Substitutions in a minibinder against an Arthrobacter DUF1801 protein

The target was a DUF1801 domain-containing protein from an unclassified Arthrobacter.

Target sequence: MDSVDEALAAIKNPQRTCLQRIVAVARDAAPEAVAGTSYGMPVLKVDGKPLIGFTVSARHLSVHPFSPAVIDRLRATLDGFALSKGTVRFTPEHTLPDEAVRELVLARRAEIRGTA

Starting binder: MSEVQKSLEALIEFMRDNDVSDKAEEYKKLLEFLFKELARETAARYGYDSKELDFLYSEVEWMVDDFFEDLEENGFFTEAAIDDAYKLFRRLA

Predicted structure:
């Protein structure tokens, strides 16, 4: 049981099911990613660097590609979601489309590897 | 716990238990300051670079804004707002 799976198991529904889907899409997009912890949160990592992480609050969910540049490049794809430097906020009722998650992961991976 | 951690926990607890509306802007600045000090301690401990620290600052700023919007909307800090502040504290501590 990796740290991401442990973190997901501790989250209540509907937040858990929502984040499980996002993690599944992320793992499909970057199958070499390994689970870890960065900044006190569960993350998937490639080449030892944080690829995507998630957090839960009372009012929203967040995913973190940890990159303002990735967020800026995908701003049109992320239309309708609250954004900051390195964070996308959403809810189970208005979640990220699978393709948006895939694009975030692929863009961040390319950035990590210097191919962006 | 560091002195920053002790001060921050005490501030959150104080705001949970007391009406700070008269001085909301001052308390907002103080909460943001202490959380950013905590982020700097965390960055020093784990060797985070300036981009990683900027990410943490952004998360602090957004949470603090939400926290004080909660006060403005409700006239008090809800349990949800207090829980979110403690979650960020635990994540960074």
């Amino acid at each position: 049981m990796d740290s991401v799976d442990e973190a997901l198991a501790a989250i209540k529904n509907p937040q858990r099911t929502c984040l499980q889907r996002i993690v599944a899409v992320a793992r499909d997009a970057a199958p070499e990613a390994v689970a870890g912890t960065s900044y006190g949160m569960p993350v998937l990592k490639v080449d030892g660097k944080p690829l995507i992480g998630f957090t839960v609050s009372a009012r929203h969910l967040s995913v973190h590609p940890f990159s303002p540049a990735v967020i800026d490049r995908l701003r049109a794809t992320l239309d309708g979601f609250a954004l900051s430097k390195g964070t996308v906020r959403f809810t189970p009722e208005h979640t990220l489309p699978d393709e948006a998650v895939r694009e975030l992961v692929l863009a961040r991976r390319a950035e990590i590897r210097g191919t962006a | 716990m560091s002195e920053v951690q002790k001060s921050l926990e005490a501030l959150i607890e104080f705001m949970r238990d007391n009406d700070v509306s008269d001085k909301a802007e001052e308390y907002k600045k103080l909460l943001e300051f202490l959380f950013k000090e905590l982020a700097r301690e965390t960055a020093a401990r784990y060797g985070y670079d300036s981009k990683e620290l900027d990410f943490l600052y952004s998360e602090v700023e957004w949470m603090v804004d939400d926290f004080f919007e909660d006060l403005e909307e409700n006239g008090f800090f809800t349990e949800a707002a207090i829980d979110d502040a403690y979650k960020l504290f635990r994540r960074l501590a």

Every structure and binding outcome described here was computed, and none was measured by experiment.

1. The first round put tyrosine in place of the binder's Phe55, lysine in place of Trp62 and phenylalanine in place of Ala80. From helix 3, Phe55 had rested against the target's Tyr39, Met41, His64, Phe66 and Gly86, and Trp62 had covered its Ala82, Leu83, Ser84, Thr87 and Arg89. Ala80, in helix 4, had grazed target Ala58. The variant came out far behind in the prediction, with no reliable binding pose. Lysine may have been a poor substitute for a broad ring beside the positive Arg89, but the effects could not be separated.

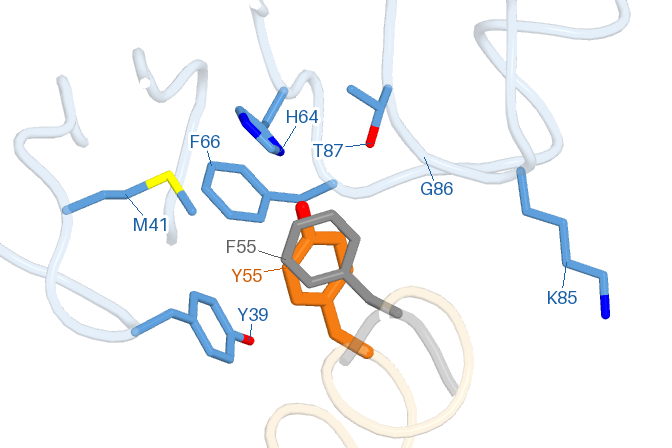
Tyrosine (orange) in place of Phe55 (gray), with target residues in blue, including Tyr39, Met41, His64 and Phe66. In every panel, a dashed line is a polar contact in that particular model; only those that persist from model to model count as bonds in the text.

2. Tyrosine went in place of Lys36, a helix 2 residue with no lasting target contact. The prediction was essentially unchanged, and the starting binder remained the working design. The tyrosine found no partner either, although binder Ser58 lost touch with target Lys85.

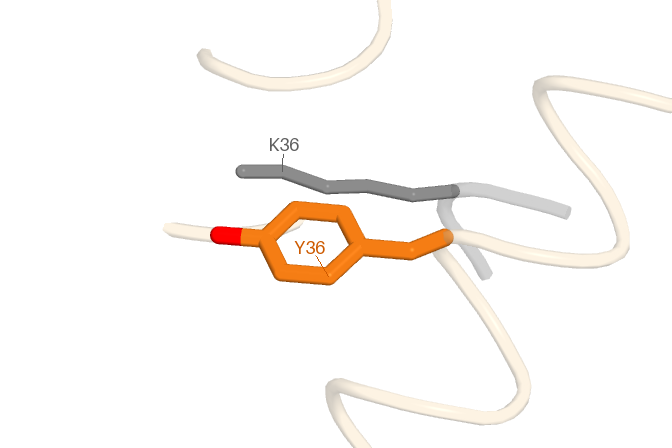
Tyrosine in place of Lys36, with no target residue near enough to draw.

3. Arginine was tried in place of Ser58, in helix 3, and glutamate in place of Asp84, in helix 4. The serine had hydrogen-bonded to target Ser84 and touched Lys85; the aspartate had met target Ser57 and hydrogen-bonded to the backbone of Ala58. The result was a much poorer predicted binder that could not be placed with confidence. Both side chains had grown, and the arginine brought positive charge near Lys85, so crowding or repulsion was plausible.

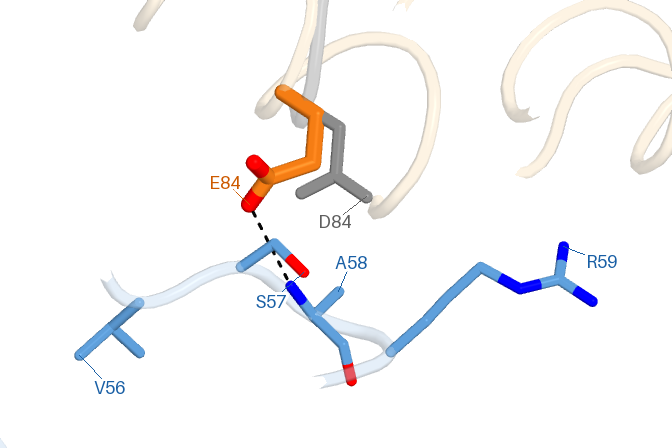
Glutamate in place of Asp84, near target Val56, Ser57, Ala58 and Arg59.

4. Glutamate in place of Asp84 was next paired with serine in place of Arg91, whose long side chain reached from helix 4 to the target's Tyr39, Gly40, Met41 and Thr55. This pair was far inferior by the score, and its pose was uncertain. Serine was probably too short to span that surface, though the glutamate may have contributed.

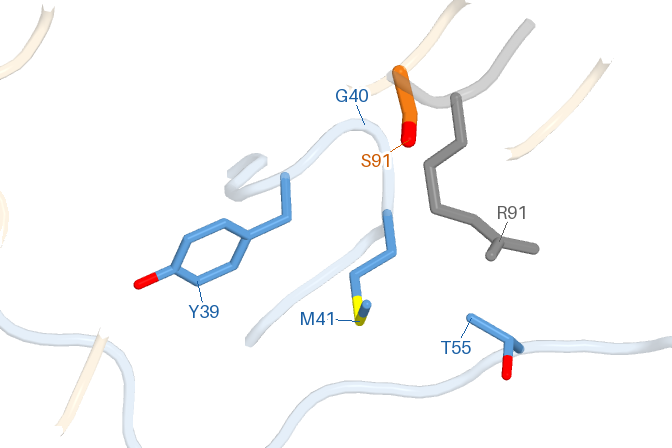
Serine in place of Arg91, near target Tyr39, Gly40, Met41 and Thr55.

5. Tyrosine in place of Phe55 was tested alone, adding a hydroxyl to the ring that lay among target Tyr39, Met41, His64 and Phe66. It came out behind in the prediction. The tyrosine hydrogen-bonded to His64 but lost Met41, while binder Arg91 exchanged its packing against Tyr39 and Met41 for a hydrogen bond to the Tyr39 backbone. The new polar bonds apparently did not repay the lost nonpolar contact.

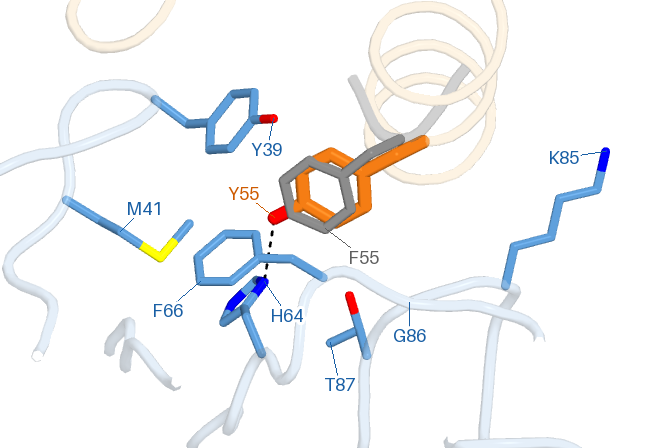
Tyrosine in place of Phe55, among target Tyr39, Met41, His64, Phe66 and Thr87.

6. This round placed glutamine in place of Ser58, glutamate in place of Trp62 and tyrosine in place of Thr78. Ser58 and Trp62 had shared the target surface around Ser84, while Thr78, in a loop, had no regular partner. The design fell far behind in the prediction, and no dependable pose emerged. Glutamate could in principle have paired with target Arg89, but it offered little of tryptophan's flat surface.

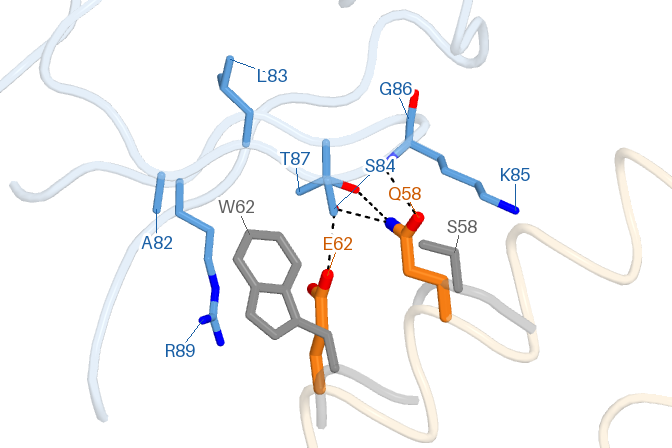
Glutamate in place of Trp62 and glutamine in place of Ser58, near target Ala82, Ser84, Lys85 and Arg89.

7. Glutamine went in place of Trp62, isoleucine in place of Ala80 and tyrosine in place of Lys87. Unlike the well-engaged tryptophan, the two helix 4 residues had only brushed the target, Ala80 at Ala58 and Lys87 at Val56 and Ser57. By the score the variant was greatly inferior, and its placement was unresolved. Loss of the tryptophan ring was again a candidate cause, as was added bulk on helix 4.

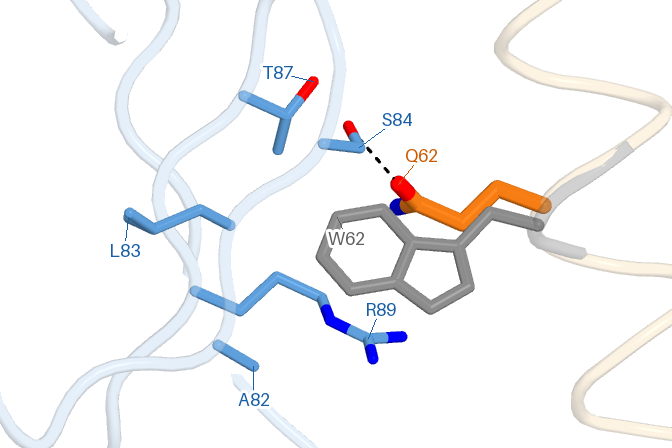
Glutamine in place of Trp62, near target Ala82, Leu83, Ser84, Thr87 and Arg89.

8. Tyrosine in place of Phe55 and isoleucine in place of Ala80 were combined with phenylalanine in place of Trp62, so both helix 3 rings facing the target were altered but stayed aromatic. A much poorer predicted binder resulted, without a trustworthy pose. The drop exceeded that for Tyr55 alone, suggesting a further cost from the smaller ring at 62, the isoleucine or both.

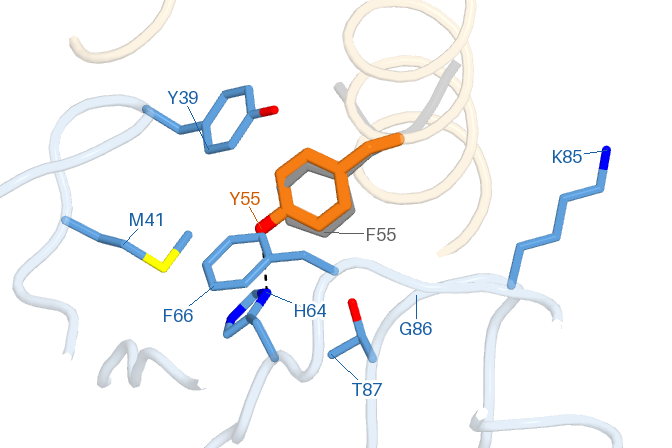
Tyrosine in place of Phe55, beside target Tyr39, Met41, His64 and Gly86.

9. Phenylalanine was introduced in place of Thr42, which had made no persistent target contact from helix 2. It came out ahead in the prediction and became the working design. The new ring lay against target Tyr39, already flanked by the binder's Tyr48, Glu52, Phe55 and Leu56. Enclosing Tyr39 more fully probably outweighed the loss of its hydrogen bond with Glu52 and of the contact between binder Arg91 and target Thr55.

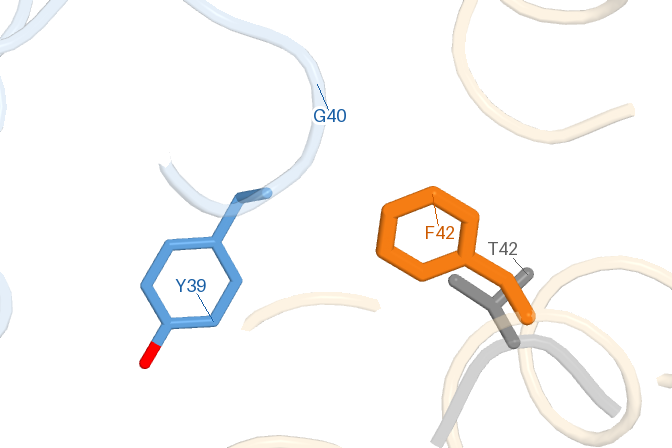
Phenylalanine in place of Thr42, beside target Tyr39 and Gly40.

10. Helix 3 received glutamine in place of Glu52, which leaned on target Tyr39, and aspartate in place of Glu69, which by then formed a salt bridge with target Arg59. The pair proved superior by the score, and both substitutions were carried forward. Gln52 stayed against Tyr39, Asp69 gave up the salt bridge, and binder Arg91 regained target Thr55. A neutral amide may have been easier to bury beside Tyr39, but neither substitution was tested alone.

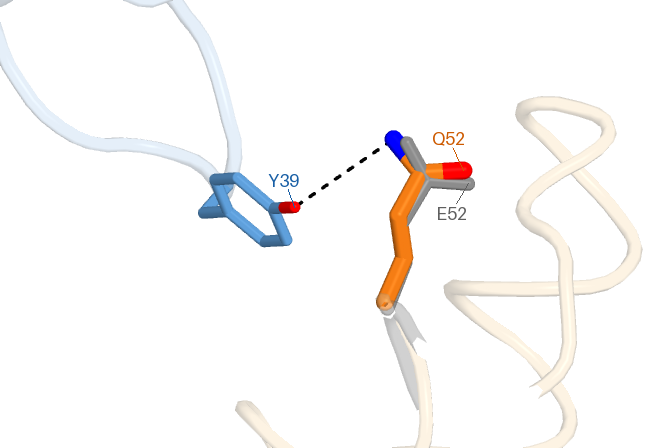
Glutamine in place of Glu52, beside target Tyr39.

11. Glutamine was put in place of Tyr46 in helix 2, lysine in place of Tyr57 in helix 3, and lysine in place of Phe76 in a loop. None of these aromatic residues had held a stable target contact. The variant was a better predicted binder and took over as the working design. The new residues made no stable contact either. Elsewhere, binder Glu73 gained a salt bridge to target Arg59, and Arg91 traded packing against Tyr39 for a hydrogen bond to its backbone. The binder's Ser58 and Glu59 lost their contacts with target Lys85 and Thr87, respectively. Any benefit was presumably indirect, and the contacts did not clearly explain it.

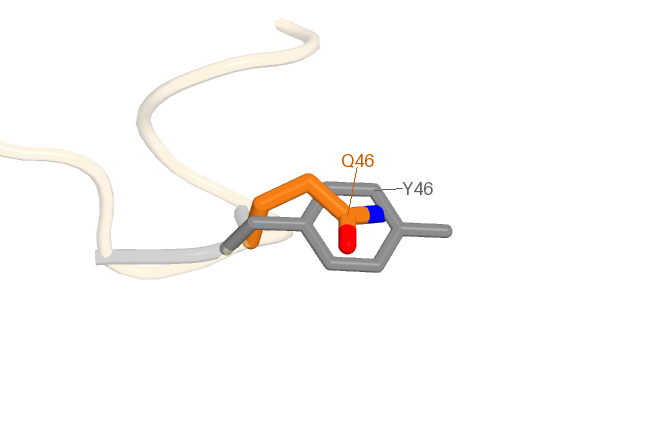
Glutamine in place of Tyr46, with no target residue close enough to show.

12. Lysine in place of Asp70 and arginine in place of Glu73 reversed two helix 3 charges that had paired with target Arg59. They came with glutamate in place of Asp84, the residue against target Ser57 and Ala58. The prediction put this design far behind the working one. Both salt bridges vanished, though binder Asp66 picked up Arg59, and Glu84 lost its packing against Ala58 while keeping the backbone hydrogen bond. Positive charges facing Arg59 were the likeliest cause.

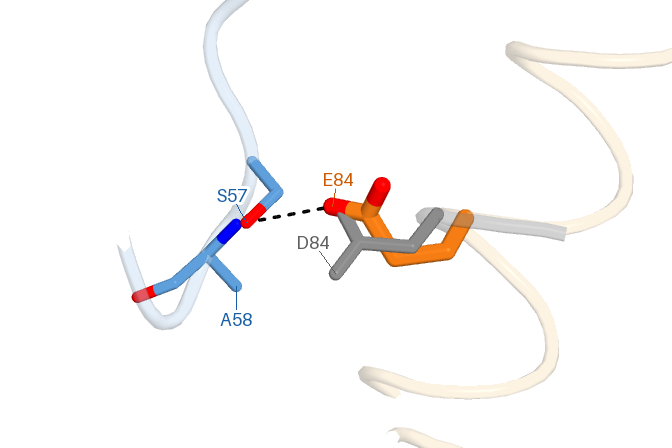
Glutamate in place of Asp84, beside target Ser57 and Ala58.

13. Isoleucine went in place of Leu56, a helix 3 neighbor of target Tyr39, and glutamate in place of Arg91, which had hydrogen-bonded to the Tyr39 backbone and rested on Gly40. The outcome was far inferior by the score. Ile56 still met Tyr39, but Glu91 only skimmed Gly40. Glutamate is shorter than arginine and cannot donate a hydrogen bond to a backbone carbonyl, which probably explained much of the decline.

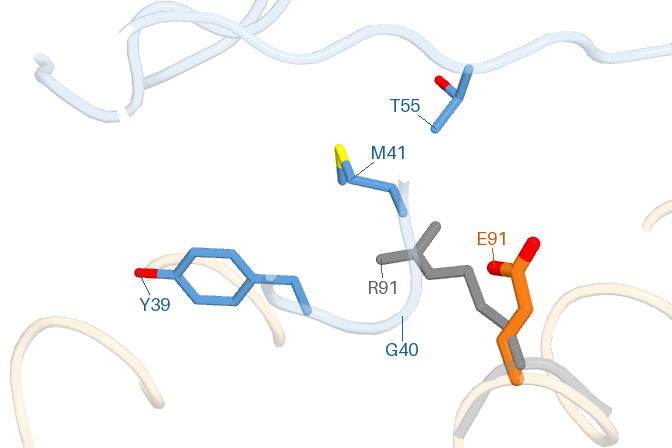
Glutamate in place of Arg91, near target Tyr39, Gly40, Met41 and Thr55.

14. Asparagine was tried in place of Tyr48, and aspartate in place of Lys87. From its loop, Tyr48 had lain against target Tyr39 and hydrogen-bonded to its backbone, while Lys87 had come to bond with the backbone of target Val56. Together they gave a much poorer predicted binder. Neither new residue held the target, probably for lack of reach. Binder Glu59 gained polar contacts, taking target Arg89 from Asp66, while Phe55 lost target Met41 and Trp62 lost Thr87.

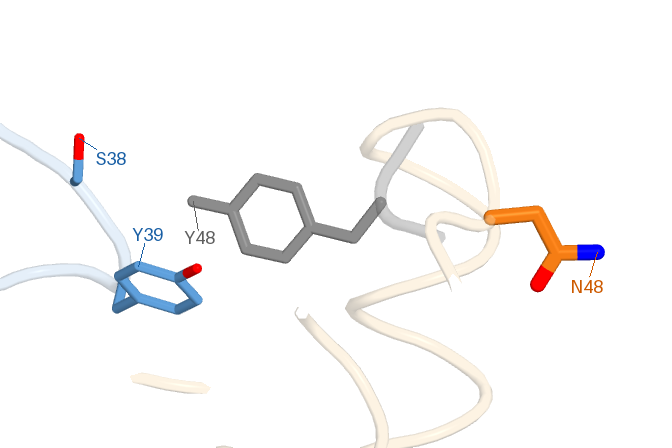
Asparagine in place of Tyr48, near target Ser38 and Tyr39.

15. Tyrosine in place of Phe55, the ring beside target Met41, returned with alanine in place of Asp66. That helix 3 aspartate had hydrogen-bonded to target His60 and formed a salt bridge with Arg89. The variant finished far behind in the prediction. Tyr55 bonded to His64 and Thr87 but again lost Met41, and Ala66 kept neither partner. The steeper fall than in round 5 suggested that the carboxylate mattered, although the working design had changed since then.

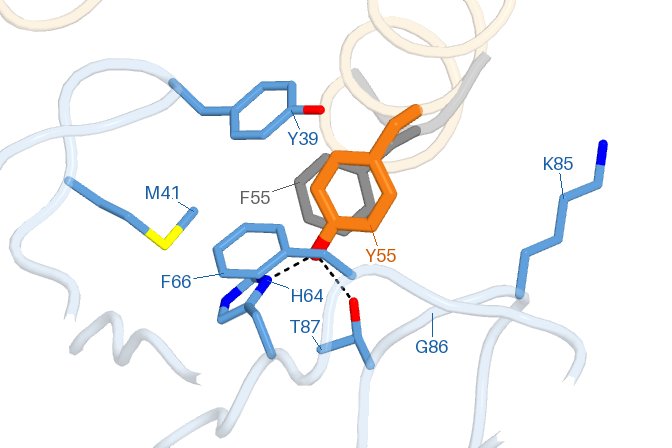
Tyrosine in place of Phe55, near target Met41, His64, Phe66 and Thr87.

16. Glutamate went in place of Ser58 and tyrosine in place of Glu59. In the working design these helix 3 residues made only glancing contact, Ser58 with target Ser84 and Lys85, and Glu59 with Met41, Thr55 and His64. The pair was inferior by the score. Glu58 settled against Ser84 and Lys85, bonding to the latter's backbone, and Tyr59 lay against Met41 and His64. Binder Arg91 shifted its hydrogen bond from the backbone of Tyr39 to that of Gly40. The added contacts did not explain the result, though the larger residues may have disturbed the fit nearby.

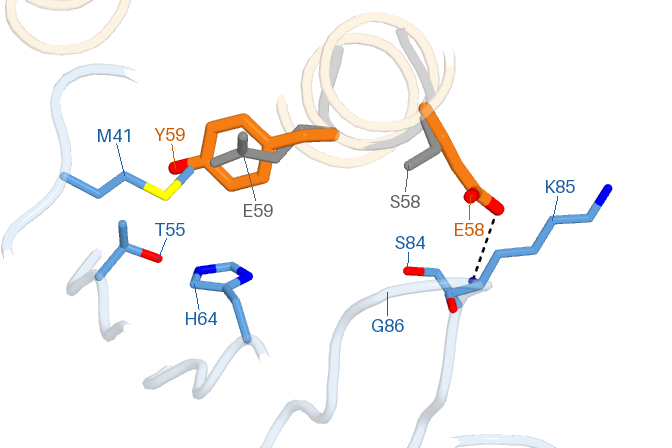
Tyrosine in place of Glu59 and glutamate in place of Ser58, near target Met41, His64, Ser84 and Lys85.

The best design overall came from round 11 and carried Phe42, Gln46, Gln52, Lys57, Asp69 and Lys76. It was a far better predicted binder than the starting design, and its interface was modelled with confidence.

Final binder: MSEVQKSLEALIEFMRDNDVSDKAEEYKKLLEFLFKELAREFAARQGYDSKQLDFLKSEVEWMVDDFFDDLEENGKFTEAAIDDAYKLFRRLA

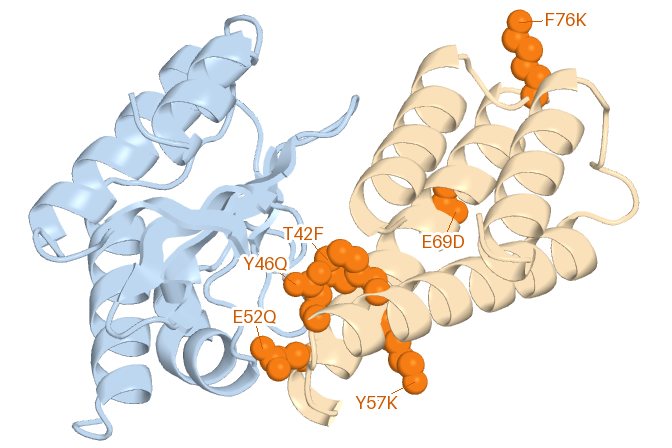
The final complex, with the target in pale blue, the binder in pale orange and side chains that differ from the start as orange spheres.

Against this target, the predictions favored enclosing Tyr39 with the binder's Phe42, Tyr48, Gln52, Phe55 and Leu56. Position 55 did better with phenylalanine, which kept contact with target Met41, than with tyrosine. Other preferences rested on combined substitutions and were less certain. They pointed to tryptophan at 62, covering the target from Ala82 to Arg89, and to acidic residues at 66, 70 and 73, facing target His60, Arg89 and Arg59. On helix 4 they favored Asp84, Lys87 and Arg91, which hydrogen-bonded to the target backbone at Ala58, Val56 and Tyr39, respectively. The changes to avoid, by these predictions, were positive charge opposite Arg59, smaller side chains at 48, 62, 66, 87 or 91, and added bulk at 58, 59, 80 or 84.